Mutating a minibinder against the eIF-4F 25 kDa subunit

The starting design is a 63-residue minibinder that lays its N-terminal loop and two helices against an arthropod eIF-4F 25 kDa subunit.

Target sequence: MSRQENRLQHAYSFWHSSRASGKPTPAQPYDQQLQQITSFETVEGFWRAYSHMIRPSDLQGHYDIHLFKSGIKPMWEDEANSSGGKWIVRLRKGLASRCWENLILAILGEQFMVNDEICGAVVSVRYQEDIISVWNRTASDSTATTRIRDTLKRVLNLPPNTIIEYKVHADSLRYSGANSFQTYKSNDVFVR

Starting design: MKFDEDELIDYYEDPEPARMVLQQRLGLTYAEAMNVVAELEAEYDRTGKLLTVKEIIERVRAA

Predicted structure:
Amino acid sequence: MSRQENRLQHAYSFWHSSRASGKPTPAQPYDQQLQQITSFETVEGFWRAYSHMIRPSDLQGHYDIHLFKSGIKPMWEDEANSSGGKWIVRLRKGLASRCWENLILAILGEQFMVNDEICGAVVSVRYQEDIISVWNRTASDSTATTRIRDTLKRVLNLPPNTIIEYKVHADSLRYSGANSFQTYKSNDVFVR
Amino acid sequence: MKFDEDELIDYYEDPEPARMVLQQRLGLTYAEAMNVVAELEAEYDRTGKLLTVKEIIERVRAA
Repeated sequence: MSRQENRLQHAYSFWHSSRASGKPTPAQPYDQQLQQITSFETVEGFWRAYSHMIRPSDLQGHYDIHLFKSGIKPMWEDEANSSGGKWIVRLRKGLASRCWENLILAILGEQFMVNDEICGAVVSVRYQEDIISVWNRTASDSTATTRIRDTLKRVLNLPPNTIIEYKVHADSLRYSGANSFQTYKSNDVFVR
Repeated sequence: MKFDEDELIDYYEDPEPARMVLQQRLGLTYAEAMNVVAELEAEYDRTGKLLTVKEIIERVRAA
């Protein structure tokens, strides 16, 4: 068997989850709501996986797609995520498929230039909006989080007034306090 | 993870904190917790209001 495929810098895995309204079905039992879809470590492997995935704009309900470095679960409990945080971009309907694709290609192509700080990314389909987030390992690393923000703005080609917000995972539940805002003295964080 | 009961959980943005609270405080399985999160998300779609940790716990205990 020949392995002449173009290797990525890291191996990655796609995951998905959904919370369809209502009750479990034989096709969607409760204990299978978060599922790893596949893993890949080559450009060709990525396209084989991605070409079979439903685009965010074609999903309904509360649906999340995750792309994380292999070995990192897309959950706060994972050691890689426990001291981390995420940049969050809220998008009007119609933008998520393009933005998601641009984001994941930038991650796979190592365009963020933050060493090992990228853990993964999530696109979240919701009722009135879609949400894209990028998770990084060290929320307190302002150099890394600033560089991620700046790269994200460039890569997503967002409308000029798009709000981009950083949340420390541990502080998201206590945002009504001051901690998330104080963790980020970024000029780009506007919480309305 | 420890949660102050008066804190809001933004389960609309990220279901994980609410799932963790439900499993840690109420002993729910992963699937049971995610079903509750689905109900919270559906209610948020109608009301635009997030619940506190205390309200989530009380809601589940009352059901």

All structures and binding effects here are computed, and none has been tested by experiment.

In the binder's loop, Met1, Phe3, Glu7 and Ile9 gather around target Leu173, while Asp10, Glu13 and Asp14 form salt bridges with a basic patch of target Lys86, Arg90 and Lys167. The first helix covers target Trp76 and Glu77, and the second meets target Arg19 and His62. Mutations are always in the binder, and each mutant is compared with the parent, the best design so far.

Q: What happens when p.Glu7Asp and p.Glu13Asp shorten two acids in the loop?

A: Predicted binding is reduced. Position 7 loses its salt bridge to target Arg174. Position 13 trades target Lys86 for Arg90, leaves Ile88 and Ile131, and sits near the like charges of Glu129 and Glu165. The binder shifts, suggesting that reach matters as well as charge.

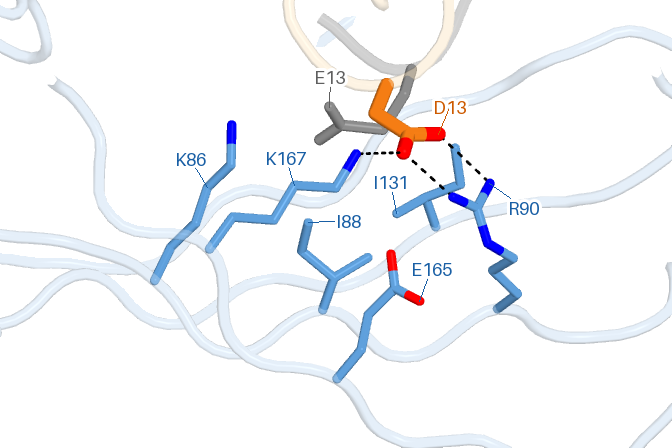
The p.Glu13Asp site, old side chain gray and new orange, with target residues including Lys86, Arg90 and Lys167 in blue. In every panel, a dashed line is a polar contact in that particular model; the text follows the consensus of the predictions, so the two can differ.

Q: What if p.Glu13Asp comes with p.Glu16Arg in the first helix and p.Tyr30Lys in the second?

A: Predicted binding is weaker. Arg16 and Lys30 gain salt bridges to target Glu77 and Asp31, respectively, but Asp13 loses target Lys167, Ile88 and Ile131, and the binder moves. The new charge pairs apparently cannot cover the losses.

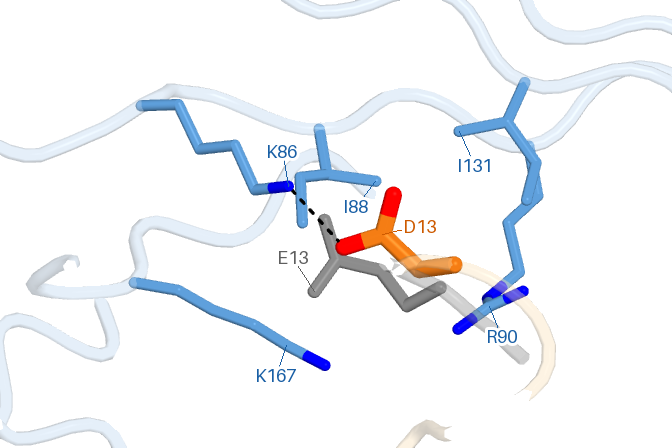
The p.Glu13Asp site with target Lys86, Ile88, Ile131 and Lys167.

Q: How do p.Met34Gln and p.Asp45His fare in the second helix?

A: Predicted binding is greatly reduced. In the parent, Met34 rests against target Arg19, and Asp45 hydrogen-bonds to target His62. The mutant cannot be placed reliably, so its contacts are unknown.

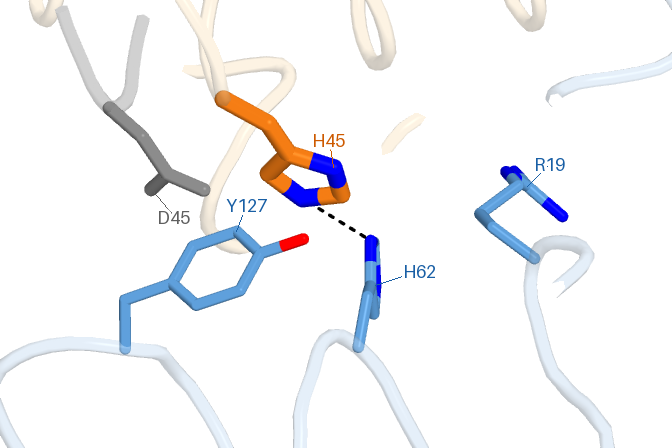
The p.Asp45His site with target Arg19, His62 and Tyr127.

Q: What comes of larger side chains, with p.Glu7Trp in the loop and p.Ala31Leu and p.Glu41Tyr in the second helix?

A: Predicted binding is much weaker, and the binder's position becomes uncertain. Glu7 and Glu41 pair with target Arg174 and Arg19 in the parent, while Ala31 has no lasting contact. Lost charge or added bulk could be responsible.

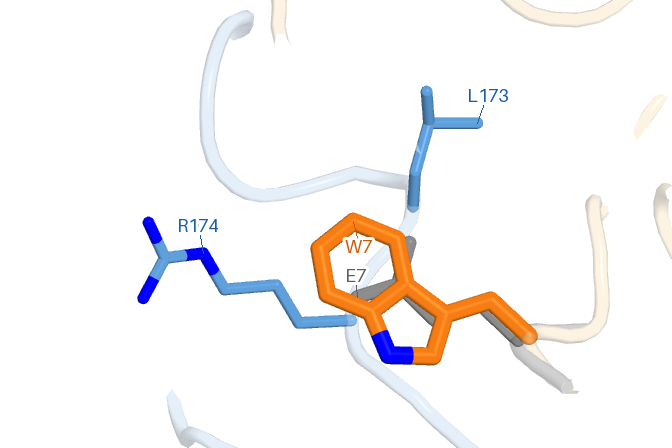
The p.Glu7Trp site with target Leu173 and Arg174.

Q: What do the loop mutations p.Phe3Tyr and p.Glu7Asn do?

A: Predicted binding is improved, and this mutant becomes the parent. Tyr3 stays against target Leu173, while Asn7 gives up the Arg174 salt bridge and only grazes that stretch. Binder Pro17 and Val21 gain contacts with target Ser172 and Leu173, so closer seating of the first helix may explain the gain.

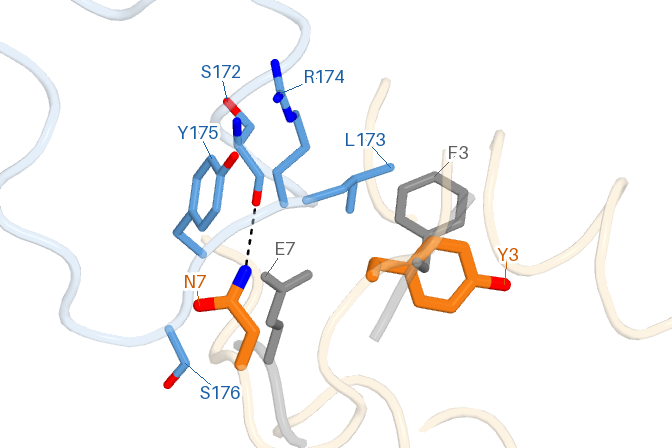
The p.Glu7Asn and p.Phe3Tyr sites with target Ser172 through Ser176.

Q: Further along the loop, what follows from p.Tyr12Ala and p.Glu13Phe?

A: The pair reduces predicted binding. Tyr12 lies against target His62, Arg126, Glu129 and Ile131, whereas alanine merely brushes Arg126. Phe13 still touches target Ile131 but cannot form the salt bridges to Lys86 and Lys167. Either loss could matter.

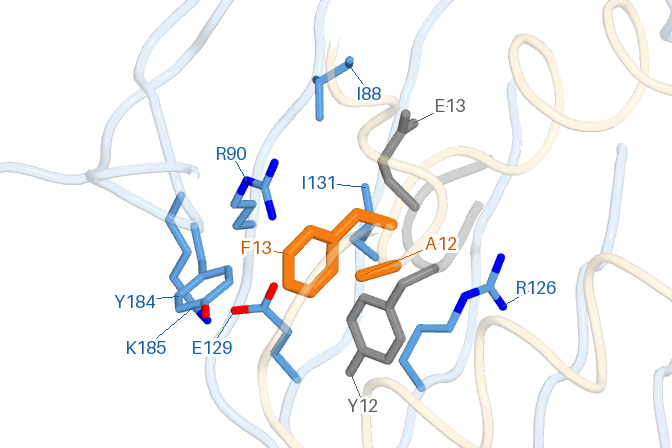
The p.Glu13Phe and p.Tyr12Ala sites with target Arg90, Arg126, Glu129 and Ile131.

Q: What about p.Asp14Phe in the loop with p.Glu41Phe in the second helix?

A: Predicted binding is far weaker. No dependable arrangement emerges, but removing the acids that pair with target Lys86 and Arg19 is a plausible cause.

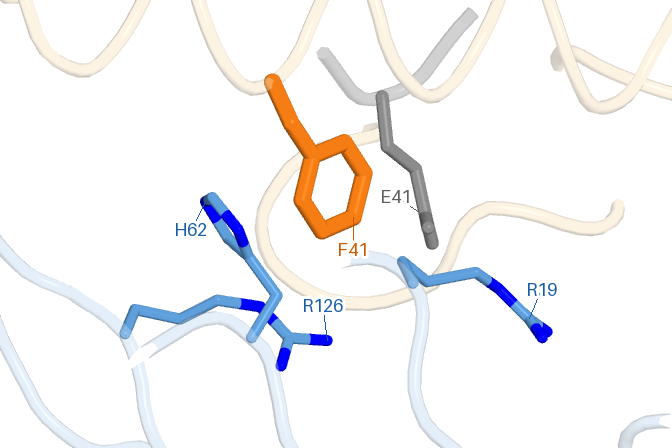
The p.Glu41Phe site with target Arg19, His62 and Arg126.

Q: How does the loop respond to p.Glu13Gln and p.Asp14Glu?

A: Predicted binding is reduced. Gln13 stays against target Ile88 and Ile131 but replaces its salt bridges with hydrogen bonds to Glu165 and Lys167. The longer Glu14 reaches both target Lys86 and Lys167, yet this seems no substitute for the parent's arrangement. Binder Pro15 also loses touch with target Arg19.

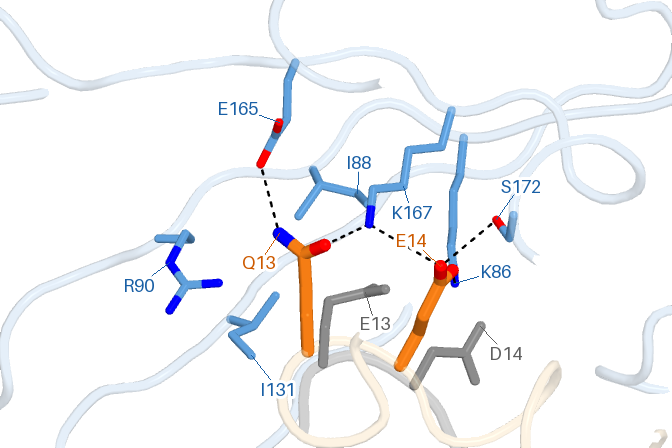
The p.Glu13Gln and p.Asp14Glu sites with target Lys86, Glu165, Lys167 and Ser172.

Q: And p.Glu13Ala and p.Asp14Tyr, joined by p.Val21Phe in the first helix?

A: Predicted binding is sharply reduced, with no trustworthy placement. Two acids facing the target's lysines disappear, and a large ring replaces the valine beside target Leu173. Their effects cannot be separated.

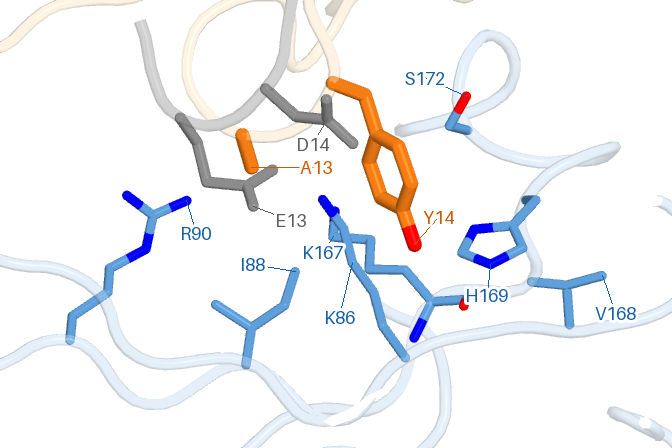
The p.Glu13Ala and p.Asp14Tyr sites with target Lys86, Ile88, Arg90 and Lys167.

Q: What results from p.Asn7Ala in the loop and p.Glu16Asn in the first helix?

A: Predicted binding is stronger, and both mutations are carried forward. Ala7 settles against target Leu173 and Tyr175, and binder Asp4 now touches target Arg174. Asn16 contacts target Trp76 and removes a negative charge beside Glu77. Closer packing and less repulsion may both help.

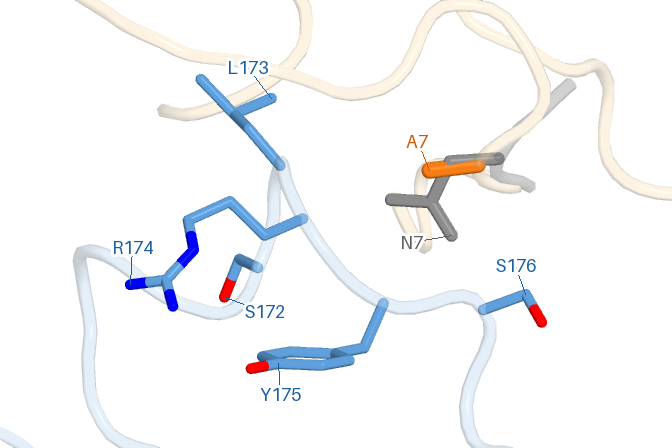
The p.Asn7Ala site with target Leu173, Arg174 and Tyr175.

Q: What is the effect of p.Asp6Asn in the loop with p.Asp45Glu in the second helix?

A: Predicted binding is weaker. Position 6 has no steady contact before or after, and Glu45 keeps target His62 and Tyr127, so local contacts do not explain it. Elsewhere, binder Asp10 loses target Lys167, and binder Tyr12 loses target Ile131.

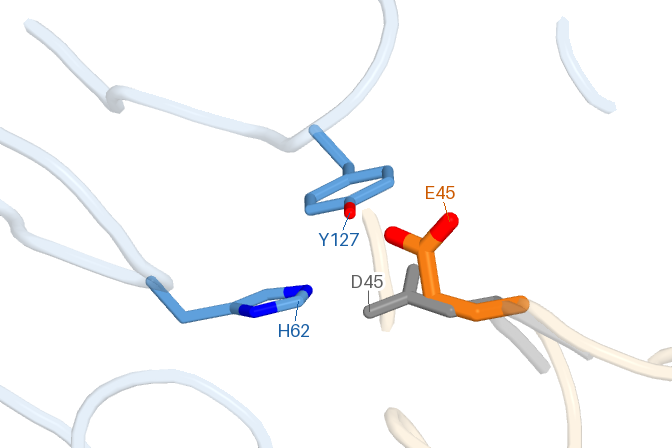
The p.Asp45Glu site with target His62 and Tyr127.

Q: Suppose p.Asp6Asn is paired with p.Tyr3Phe instead?

A: Predicted binding is essentially unchanged, so the parent stays. Either ring at position 3 meets target Leu173. Asn6 gains a backbone hydrogen bond to target Ser176, while binder Asp10 again loses target Lys167. This hints that Glu45 is the previous mutant's liability.

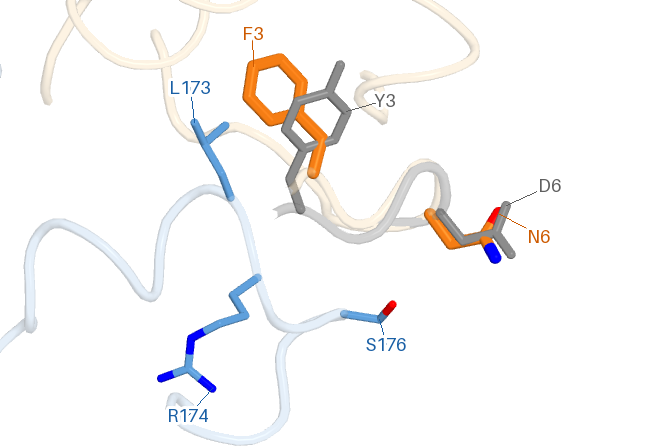
The p.Tyr3Phe and p.Asp6Asn sites with target Leu173, Arg174 and Ser176.

Q: What if p.Tyr3Phe accompanies p.Ile9Val in the loop and p.Pro17Ala in the first helix?

A: Predicted binding is improved, and all three enter the parent. Phe3 and Val9 keep target Leu173, while Ala17 retains only target Trp76. Binder Asp4 gains contacts with target Tyr175 and Ser176, and binder Tyr12 hydrogen-bonds to target Glu129. The smaller side chains may let the loop settle, though no single mutation can be credited.

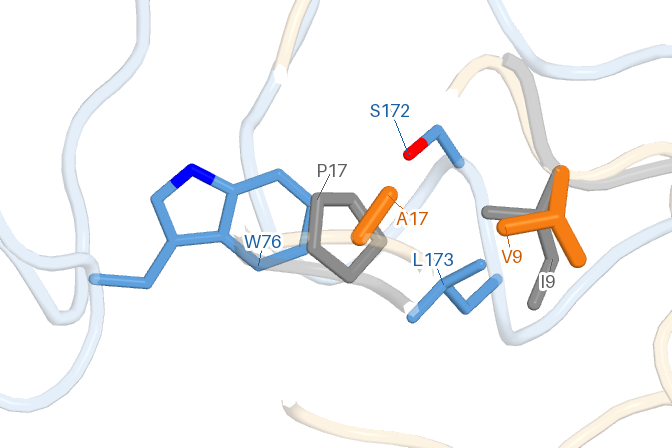
The p.Pro17Ala and p.Ile9Val sites with target Trp76, Ser172 and Leu173.

Q: At the start of the first helix, what do p.Pro15Gln and p.Asn16Ala do?

A: They leave predicted binding much weaker and the complex poorly defined. In the parent, Pro15 touches target Arg19 and Asn16 touches target Trp76. Losing those contacts, or proline's rigidity where the helix begins, could explain it.

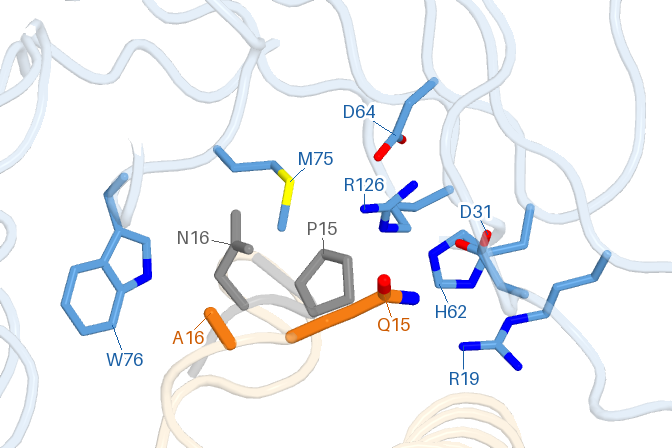
The p.Pro15Gln and p.Asn16Ala sites with target Arg19, Met75 and Trp76.

Q: How does the loop take p.Asp4Ser and p.Ala7Asn?

A: Predicted binding is greatly reduced. Asp4 lies along target Leu173 through Ser176, hydrogen-bonding at both ends, whereas Ser4 holds no steady contact. Asn7 touches target Tyr175 instead of Leu173, the binder shifts, and its Val9 also leaves Leu173. Since an earlier parent tolerates Asn7, losing Asp4 is the likelier cause, though it is not tested alone.

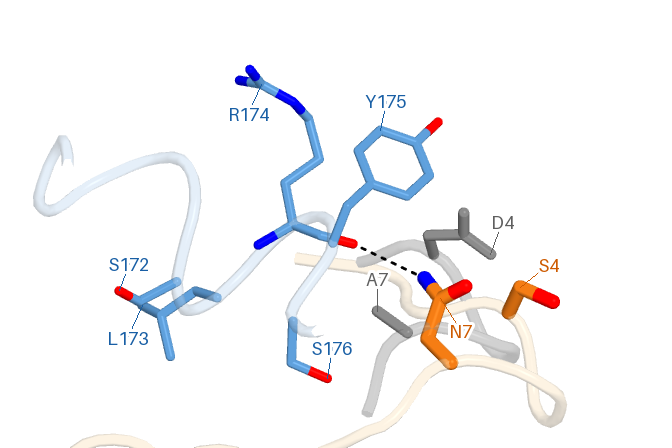
The p.Asp4Ser and p.Ala7Asn sites with target Ser172 through Ser176.

The best design overall carries p.Glu7Ala, p.Ile9Val, p.Glu16Asn and p.Pro17Ala, with position 3 back to phenylalanine. Its predicted binding is much stronger than the starting design's, and its interface is modelled with confidence.

Final design: MKFDEDALVDYYEDPNAARMVLQQRLGLTYAEAMNVVAELEAEYDRTGKLLTVKEIIERVRAA

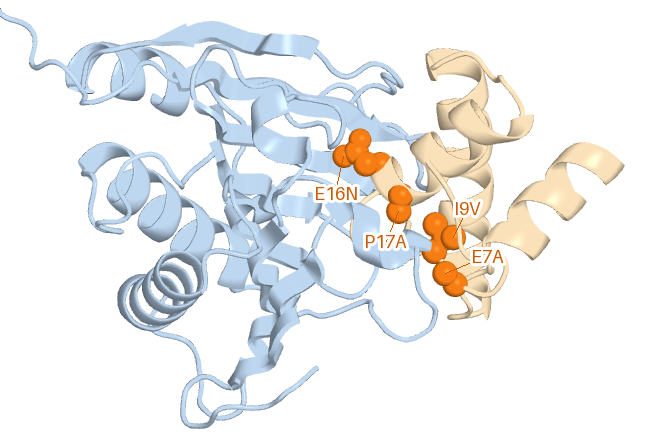
The final complex, target pale blue and binder pale orange, with side chains that differ from the start as orange spheres.

The predictions favor a binder that surrounds target Leu173 with nonpolar groups: an aromatic ring at position 3, compact side chains at 7 and 9, and Val21, with Asp4 hydrogen-bonding alongside. For the target's basic patch they favor Asp10, Glu13 and Asp14, with the ring of Tyr12 nearby. Every mutant replacing Glu13 fares worse, although each carries other changes too.

Near target Trp76 and Glu77, the predictions favor neutral Asn16 and small Ala17 after Pro15. Facing target Arg19 and His62, they favor keeping Met34, Glu41 and Asp45. They argue against swapping interface acids for aromatic rings, and against treating aspartate and glutamate as interchangeable.